Side-chain substitutions in a nanobody designed against cellular retinoic acid-binding protein 1

A helix-borne leucine of cellular retinoic acid-binding protein 1 (CRABP1), an intracellular carrier of retinoic acid, sits where the second and third complementarity-determining regions (CDR2 and CDR3) of the starting nanobody converge. All structures described here are computed, and every effect on binding is estimated from them rather than measured.

Target sequence: MERKIPDFAGTWEMKSSENFEELLKKLGVNVMLRMIAVKAASKPLVEITQDGETLSIKTSTTVRTTHINFTVGQEFNEATVDGRPCTSFPRWETDSKISCEQTLQKGEGPKTSWTREITNDGKLILTMGADDVICTRVYERQ

Starting nanobody: QVQLQESGGGLVQAGGSLRLSCAASGSIYEILGAGWYRQAPGKQREFVAISLLDLTKYAGSVKGRFTISRDNAKNTVYLQMNSLEPEDTAVYYCNVFIGGQDYWGQGTQVTVSA

Computed backbone of the complex, before any changes:
């Protein structure tokens, strides 16, 4: 069967975020830092460019930009949501969903992962996991 | 093993300024979050300033006078303290969150004379 590659490209605005504080707590982030993270007036803007199975994802706030580049099926280096260097392995879980397992480059900690999925109604869903804790963020195209 | 080196404390007259530094060594990670806390004699340690990524928060008593900042290339966090008052006299402790863990400095004395 030939894979149909969903269209992730575009500029995406976050519309909801669920369970982010619990994710940070699972990752050992202290309560003072979690209070800041929860109170941030955070509507990150996500810009995705795409060439086939290769994605460039740029996440911007007013004072910070992060940027990852990867090809599905190939390992790449990034940081976990709590800032620890990891090796990420993205793969197609379904025709519309990329699942990514992460391996810490040093040390031990909760098992982290993420997924990025395009829904039938054209939304982008990001999940971020730490062991059994899952944070879900929903984005809409601008 | 992460080690923190605090510096910049000392004696200053009221109205003066000091800049505290806290340098983290022994980690391949960048500082994700950092904070400054202080403890005056006979009192509990209290929050002064905290930074997470691009976000900051200050205690009300120092807002507008103190500024937290970071130099990620040097894995160093700073506290610029302006318009110092005698009530700012305390031991100041840095806290950094790096590599998934919190680390605390040993403290640096700041004394503000009238």
């Amino acid at each position: 069967m030939e894979r149909k590659i969903p269209d992730f490209a575009g500029t995406w605005e976050m519309k909801s975020s669920e369970n982010f504080e619990e994710l940070l707590k699972k990752l050992g982030v202290n309560v003072m830092l979690r209070m800041i993270a929860v109170k941030a007036a955070s509507k990150p803007l996500v810009e995705i460019t795409q060439d086939g199975e290769t994605l460039s994802i740029k996440t911007s706030t007013t004072v910070r930009t992060t940027h990852i580049n990867f090809t599905v099926g190939q390992e790449f280096n990034e940081a976990t949501v709590d800032g620890r260097p990891c090796t990420s392995f993205p793969r197609w879980e379904t025709d519309s969903k990329i699942s990514c397992e992460q391996t810490l480059q040093k040390g031990e900690g909760p098992k982290t992962s993420w997924t990025r999925e395009i829904t039938n109604d054209g939304k982008l869903i990001l999940t971020m996991g730490a062991d059994d804790v899952i944070c879900t963020r929903v984005y809409e195209r601008q | 093993q992460v080690q923190l080196q605090e510096s910049g404390g000392g004696l200053v007259q009221a109205g003066g300024s000091l800049r505290l530094s806290c340098a983290a060594s022994g980690s391949i990670y960048e500082i994700l979050g950092a904070g400054w806390y202080r403890q005056a004699p006979g009192k509990q340690r209290e929050f002064v300033a905290i930074s997470l990524l691009d976000l900051t928060k200050y205690a009300g008593s120092v807002k507008g006078r103190f500024t937290i900042s970071r130099d990620n290339a040097k894995n160093t966090v700073y506290l610029q303290m302006n318009s110092l008052e005698p009530e700012d006299t305390a031991v100041y402790y840095c806290n950094v969150f790096i590599g998934g863990q919190d680390y605390w400095g040993q403290g640096t004395q700041v004394t503000v004379s009238a």

Residues are numbered sequentially along each chain, without an antibody numbering scheme. Initially, binder Ile50 and Leu52 (CDR2) and Phe97 (CDR3) meet at that leucine, target Leu33, while CDR1 lies against target Asp82, Arg84, Pro85 and Lys106. Each design substitutes residues in the parent sequence, meaning the best nanobody up to that point, and is compared with it.

(1) The model suggests that p.Asn95Asp leaves affinity for the target lower than before. Binder Asn95, at the base of CDR3, has no consistent contact with the target, and the variant cannot be placed reliably. The substitution adds a negative charge with little change of shape, but the contacts do not account for the loss.

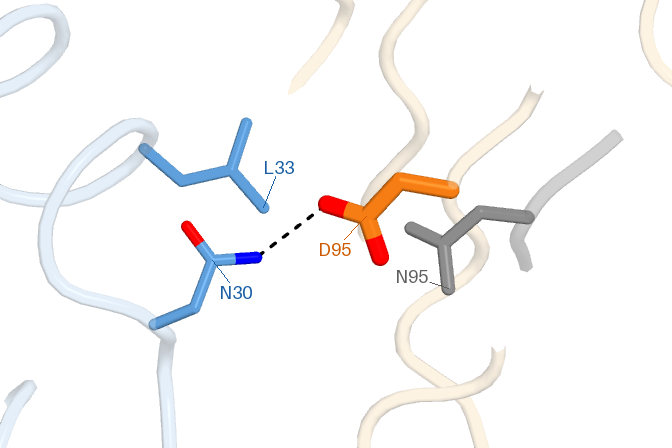
The p.Asn95Asp site near target Asn30 and Leu33, with the old side chain in gray, the new one in orange and target residues in blue. The close-ups each come from a single predicted structure, whose polar contacts are dashed; only those that persist from model to model count as bonds in the text.

(2) The combination p.Asp54Glu + p.Asp102Leu is predicted to weaken binding. In the parent, CDR2 Asp54 only grazes target Thr61 and Val63, whereas CDR3 Asp102 packs against target Asn30 and hydrogen-bonds to it. The variant has no dependable binding geometry. A leucine side chain cannot form that bond, which is a plausible cause, although the two substitutions are not separated.

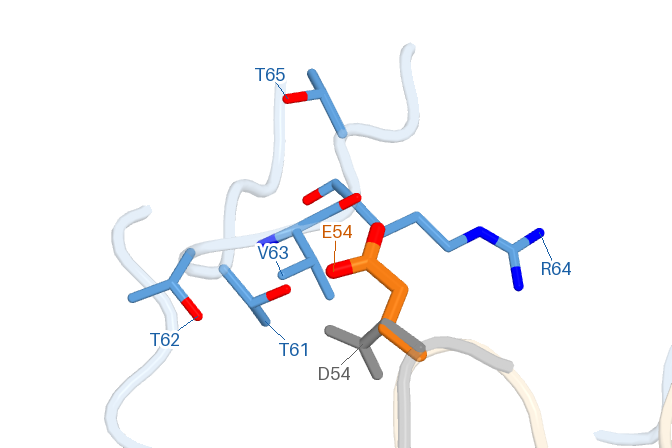
The p.Asp54Glu site beside target Thr61 to Thr65, with the variant superimposed on the parent pose.

(3) Computationally, the binder carrying p.Leu32Trp + p.Ser51Leu binds far more favorably than the parent sequence. In CDR1, Leu32 rests against target Asp82, and the larger tryptophan also reaches target Val29. CDR2 position 51 only brushes target Leu33, before and after. Binder Leu52 and Leu55 gain packing with target Ile36 and Val63 respectively, and binder Asn95 now hydrogen-bonds to target Asn30, while binder Ile50 leaves target Leu33. The broad indole ring may fill the site better, but an indirect contribution from Leu51 cannot be excluded. Both substitutions are carried forward.

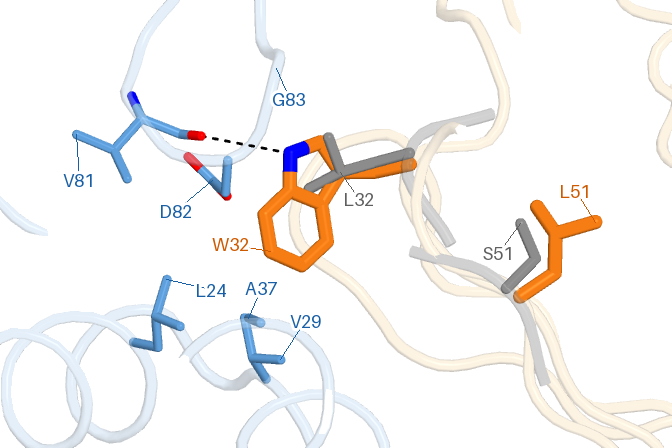
The p.Leu32Trp + p.Ser51Leu sites, with target residues including Val29, Val81, Asp82 and Gly83.

(4) The modelled interaction of the p.Gly33Tyr + p.Leu52Phe variant loses a great deal of strength against the parent. CDR1 Gly33 lies just within reach of target Leu33, and CDR2 Leu52 fits against target Ile36 and Ala37. With aromatic rings at both positions, no credible complex emerges. Crowding against the target helix is a reasonable inference, though either ring could be responsible.

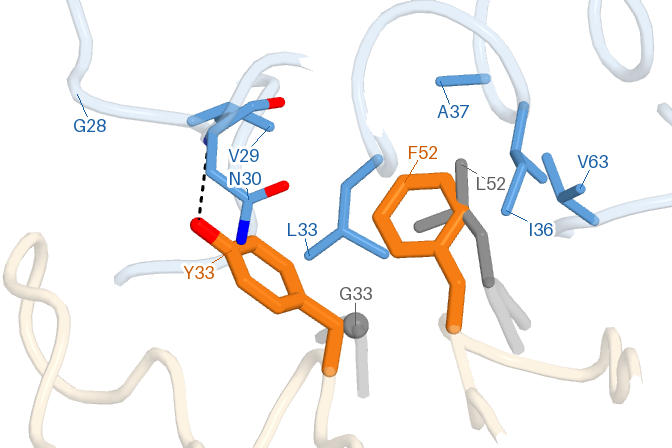
The p.Gly33Tyr + p.Leu52Phe sites, with target residues including Leu33, Ile36 and Ala37.

(5) The model suggests that p.Gly33Phe leaves affinity much lower than before. The glycine's marginal contact with target Leu33 gives way to an uncertain placement of the whole nanobody. A ring at this CDR1 position is therefore enough on its own to disrupt the prediction, perhaps because there is no room for it.

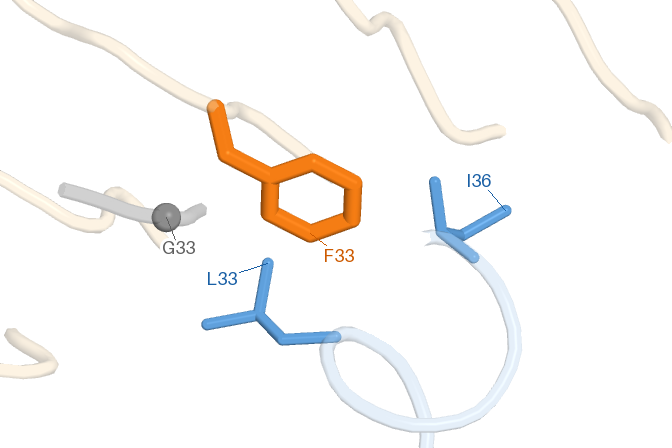
The p.Gly33Phe site with target Leu33 and Ile36.

(6) Together, p.Tyr29Met + p.Ile50Val + p.Asp54Glu + p.Phe97Ile are predicted to weaken binding severely. In the parent, CDR1 Tyr29 lies against target Arg84 and Pro85 and hydrogen-bonds to the backbone of target Lys106. In CDR2, Ile50 meets target Met32 and Ile36, and Asp54 skims target Val63. CDR3 Phe97 covers target Gly28, Val29, Leu33 and Asp82. The variant yields no trustworthy pose. Removing two well-engaged aromatic rings is probably costly, but no single substitution can be blamed.

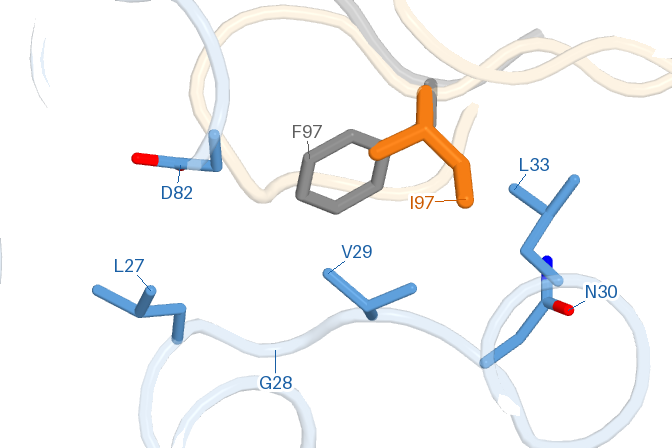
The p.Phe97Ile site with target Leu27 to Asn30, Leu33 and Asp82, the variant being superimposed on the parent pose.

(7) In the computed complex, the binder carrying p.Ile28Pro binds comparably to the parent. Isoleucine and proline at this CDR1 position both lean on target Lys106, so the contact apparently accepts either nonpolar shape. The parent keeps Ile28.

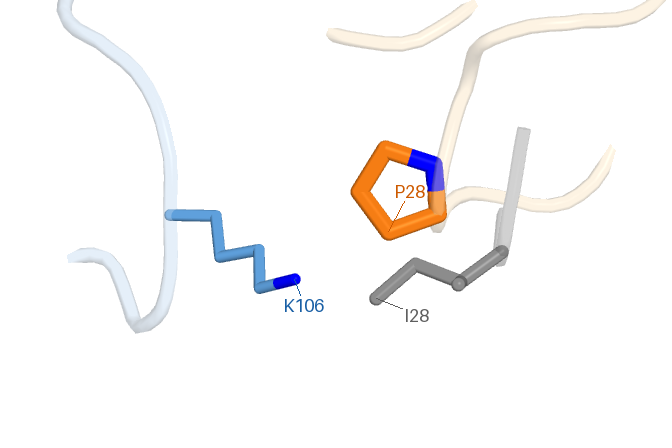
The p.Ile28Pro site with target Lys106.

(8) The predicted interaction of the p.Leu55Ala variant gains strength over the parent. CDR2 Leu55 contacts target Ile36, Ala40 and Val63, whereas alanine keeps Ile36 and Val63 and gives up Ala40. The contacts alone do not explain the gain, although a smaller side chain might let the loop settle more easily. Ala55 enters the parent sequence.

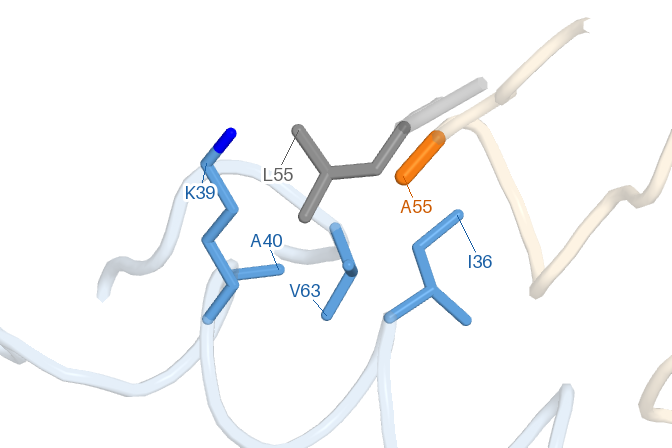
The p.Leu55Ala site with target Ile36, Lys39, Ala40 and Val63.

(9) The model suggests that p.Phe97Tyr leaves affinity higher than before. The CDR3 ring still covers target Gly28, Val29 and Leu33, and the tyrosine also presses against target Asp82 and hydrogen-bonds to it. Binder Trp32 and Leu52 gain contact with target Leu33, while the packing of binder Tyr29 on target Arg84 and the bond from binder Asn95 to target Asn30 lapse. Tyrosine seems suited to a nonpolar patch bordered by a carboxylate, offering a ring to one and a hydroxyl to the other. It is retained.

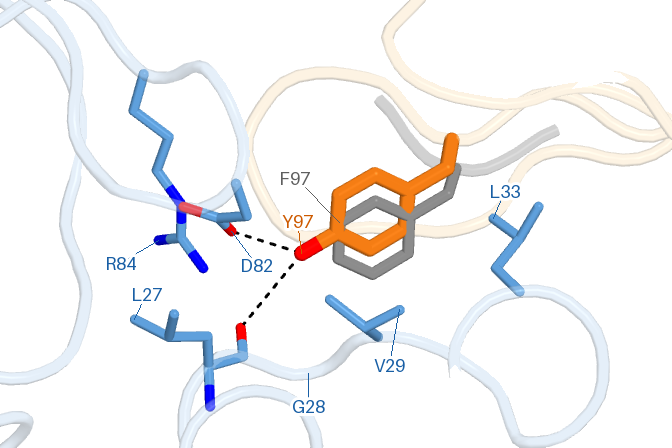
The p.Phe97Tyr site, with target residues including Gly28, Val29, Leu33 and Asp82.

(10) The substitution p.Gly100Asp is expected to weaken binding sharply. CDR3 Gly100 sits at the fringe of target Leu27, Asp82 and Arg84, and the variant cannot be positioned with any certainty. The new carboxylate may be repelled by target Asp82, or the loop may depend on the backbone freedom of glycine.

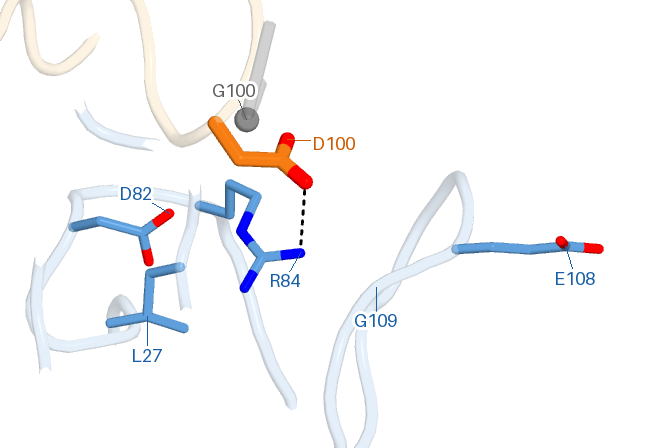
The p.Gly100Asp site, with target residues including Leu27, Asp82 and Arg84.

(11) Computationally, the binder carrying p.Trp32Thr + p.Leu53Ile binds much less favorably than the parent. CDR1 Trp32 spans target Val29, Leu33, Asp82 and Gly83, whereas threonine reaches only Asp82, with a hydrogen bond to its backbone. CDR2 position 53 moves from target Val63 and Arg64 to target Phe20 and Val81. Binder Phe47 and Ile50 lose target Met32, which binder Tyr37 takes up, and binder Tyr29 and Ile50 regain target Arg84 and Leu33 respectively. The new bond probably cannot replace the indole surface, though the CDR2 rearrangement may share the cost.

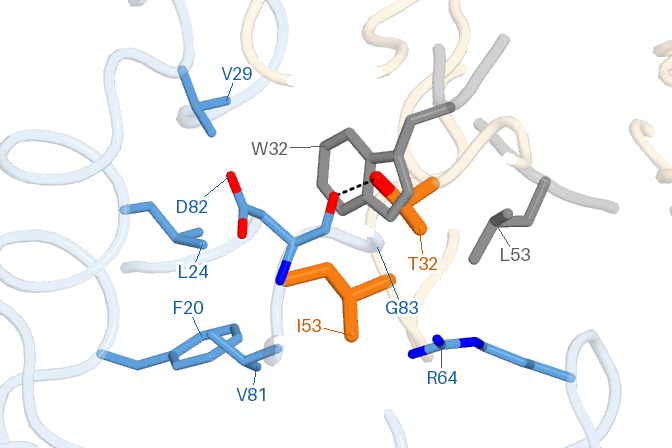
The p.Trp32Thr + p.Leu53Ile sites, with target residues including Phe20, Val29, Arg64, Val81 and Asp82.

(12) The modelled interaction of the p.Gly99Met variant is stronger than that of the parent. CDR3 Gly99 scarcely reaches target Arg84, but methionine extends to lie against target Pro85. This added nonpolar contact appears to outweigh the loss of packing between binder Ile28 and target Lys106. Met99 is carried forward.

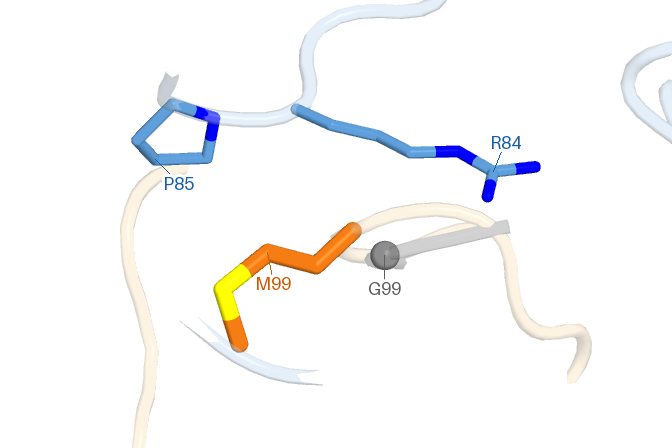
The p.Gly99Met site with target Arg84 and Pro85.

(13) The model suggests that p.Asn95Asp, applied to the current parent, leaves affinity about where it was. Either side chain at this CDR3 position makes only glancing contact with target Asn30. The penalty seen in design 1 thus seems to depend on the surrounding sequence. The parent is unchanged.

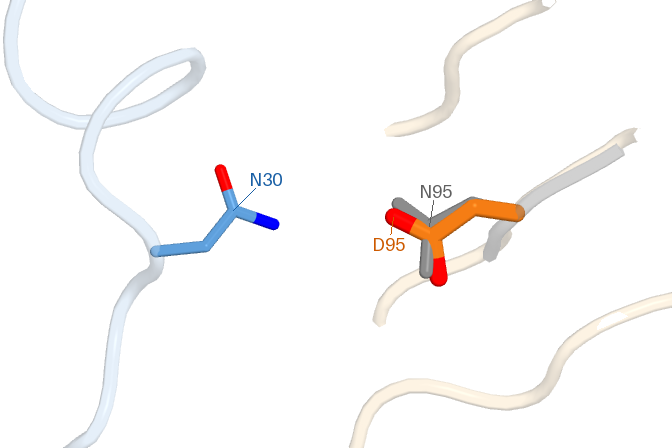
The p.Asn95Asp site with target Asn30.

(14) The pair p.Leu51Gln + p.Tyr97Phe is predicted to weaken binding greatly. CDR2 position 51 remains at the margin of target Leu33. In CDR3, phenylalanine covers target Gly28, Val29 and Leu33 but loses the packing and hydrogen bond with target Asp82. Binder Trp32 and Leu53 withdraw from target Leu33 and Val63 respectively. New contacts from binder Tyr29 to target Lys106 and binder Met99 to target Arg84 do not compensate, nor does the separation of binder Arg70 from the like-charged target Arg64. The result agrees with design 9 on the value of the hydroxyl, although Gln51 may also contribute.

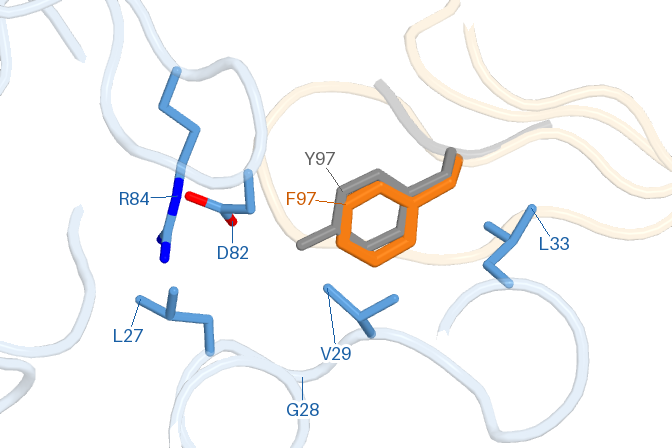
The p.Tyr97Phe site, with target residues including Gly28, Val29, Leu33 and Asp82.

(15) In the computed complex, the binder carrying p.Ile50Leu + p.Leu53Gly + p.Asn95Asp + p.Met99Glu binds more favorably than the parent. In CDR2, Leu50 keeps target Met32 but releases Ile36, and Gly53 gives up most of the contact with target Val63 and Arg64. In CDR3, Asp95 now hydrogen-bonds to target Asn30, while Glu99 preserves packing with target Pro85 and adds a salt bridge to target Lys106. Binder Ser27 and Trp32 gain hydrogen bonds to target Lys106 and the backbone of target Val81 respectively. Binder Ala55 rests on target Ile36 as binder Lys57 leaves it, and binder Asp54 loses packing with target Val63. The new polar pairings may outweigh the lost packing, but none is isolated. All four substitutions are adopted.

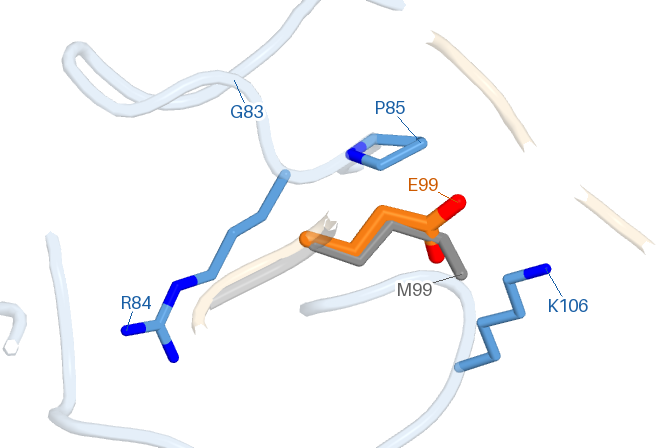
The p.Met99Glu site with target Gly83, Arg84, Pro85 and Lys106.

(16) The predicted interaction of the p.Gly33Val variant loses much of the parent's strength. Glycine again only brushes target Leu33, and with valine no reliable complex is obtained. Taken with designs 4 and 5, this suggests that the CDR1 position needs either the small size or the backbone conformation of glycine.

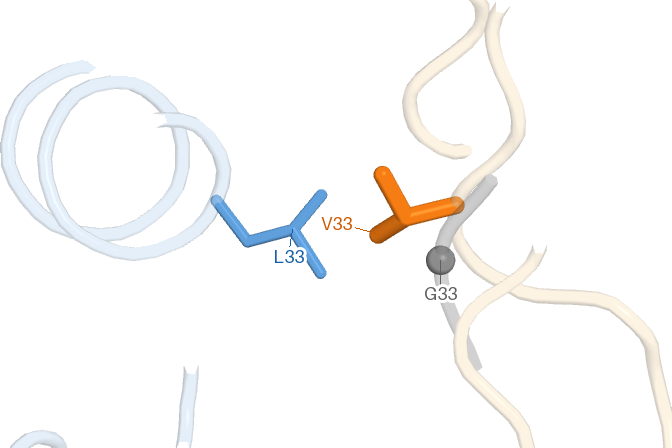
The p.Gly33Val site with target Leu33.

The best sequence overall is design 15, which has a confidently modelled interface and is predicted to bind far better than the starting nanobody. It carries p.Leu32Trp + p.Ile50Leu + p.Ser51Leu + p.Leu53Gly + p.Leu55Ala + p.Asn95Asp + p.Phe97Tyr + p.Gly99Glu.

Final nanobody: QVQLQESGGGLVQAGGSLRLSCAASGSIYEIWGAGWYRQAPGKQREFVALLLGDATKYAGSVKGRFTISRDNAKNTVYLQMNSLEPEDTAVYYCDVYIEGQDYWGQGTQVTVSA

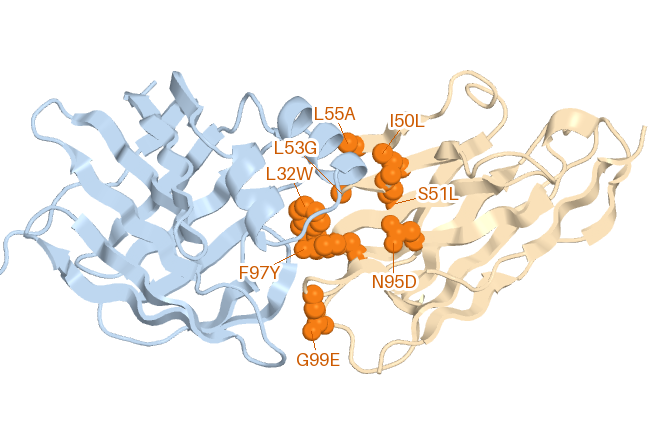
The final complex, with the target in pale blue, the binder in pale orange and side chains that differ from the start as orange spheres.

The predictions favor large aromatic side chains bridging target Val29, Leu33 and Asp82. Tyrosine at binder position 97, with its bond to Asp82, has direct support, while the case for tryptophan at 32 rests on paired substitutions. Against the helical face of target Met32, Ile36 and Ala37, the favored design uses binder Phe47, Leu50 and Leu52, with alanine preferred to leucine at 55. Target Pro85 is covered by binder Tyr29 and a long side chain at 99. Polar partners complete the interface: binder Glu99 pairs with target Lys106, binder Glu30 with target Arg64, and binder Asp95 and Asp102 with target Asn30, although Asp95 brings no predicted gain alone.

The predictions disfavor aromatic or branched side chains at binder position 33 and aspartate at 100, so glycine is the safer choice at both despite its sparse contacts. Combinations that remove the rings at binder positions 29, 32 or 97, or the carboxylate at 102, are likewise best avoided.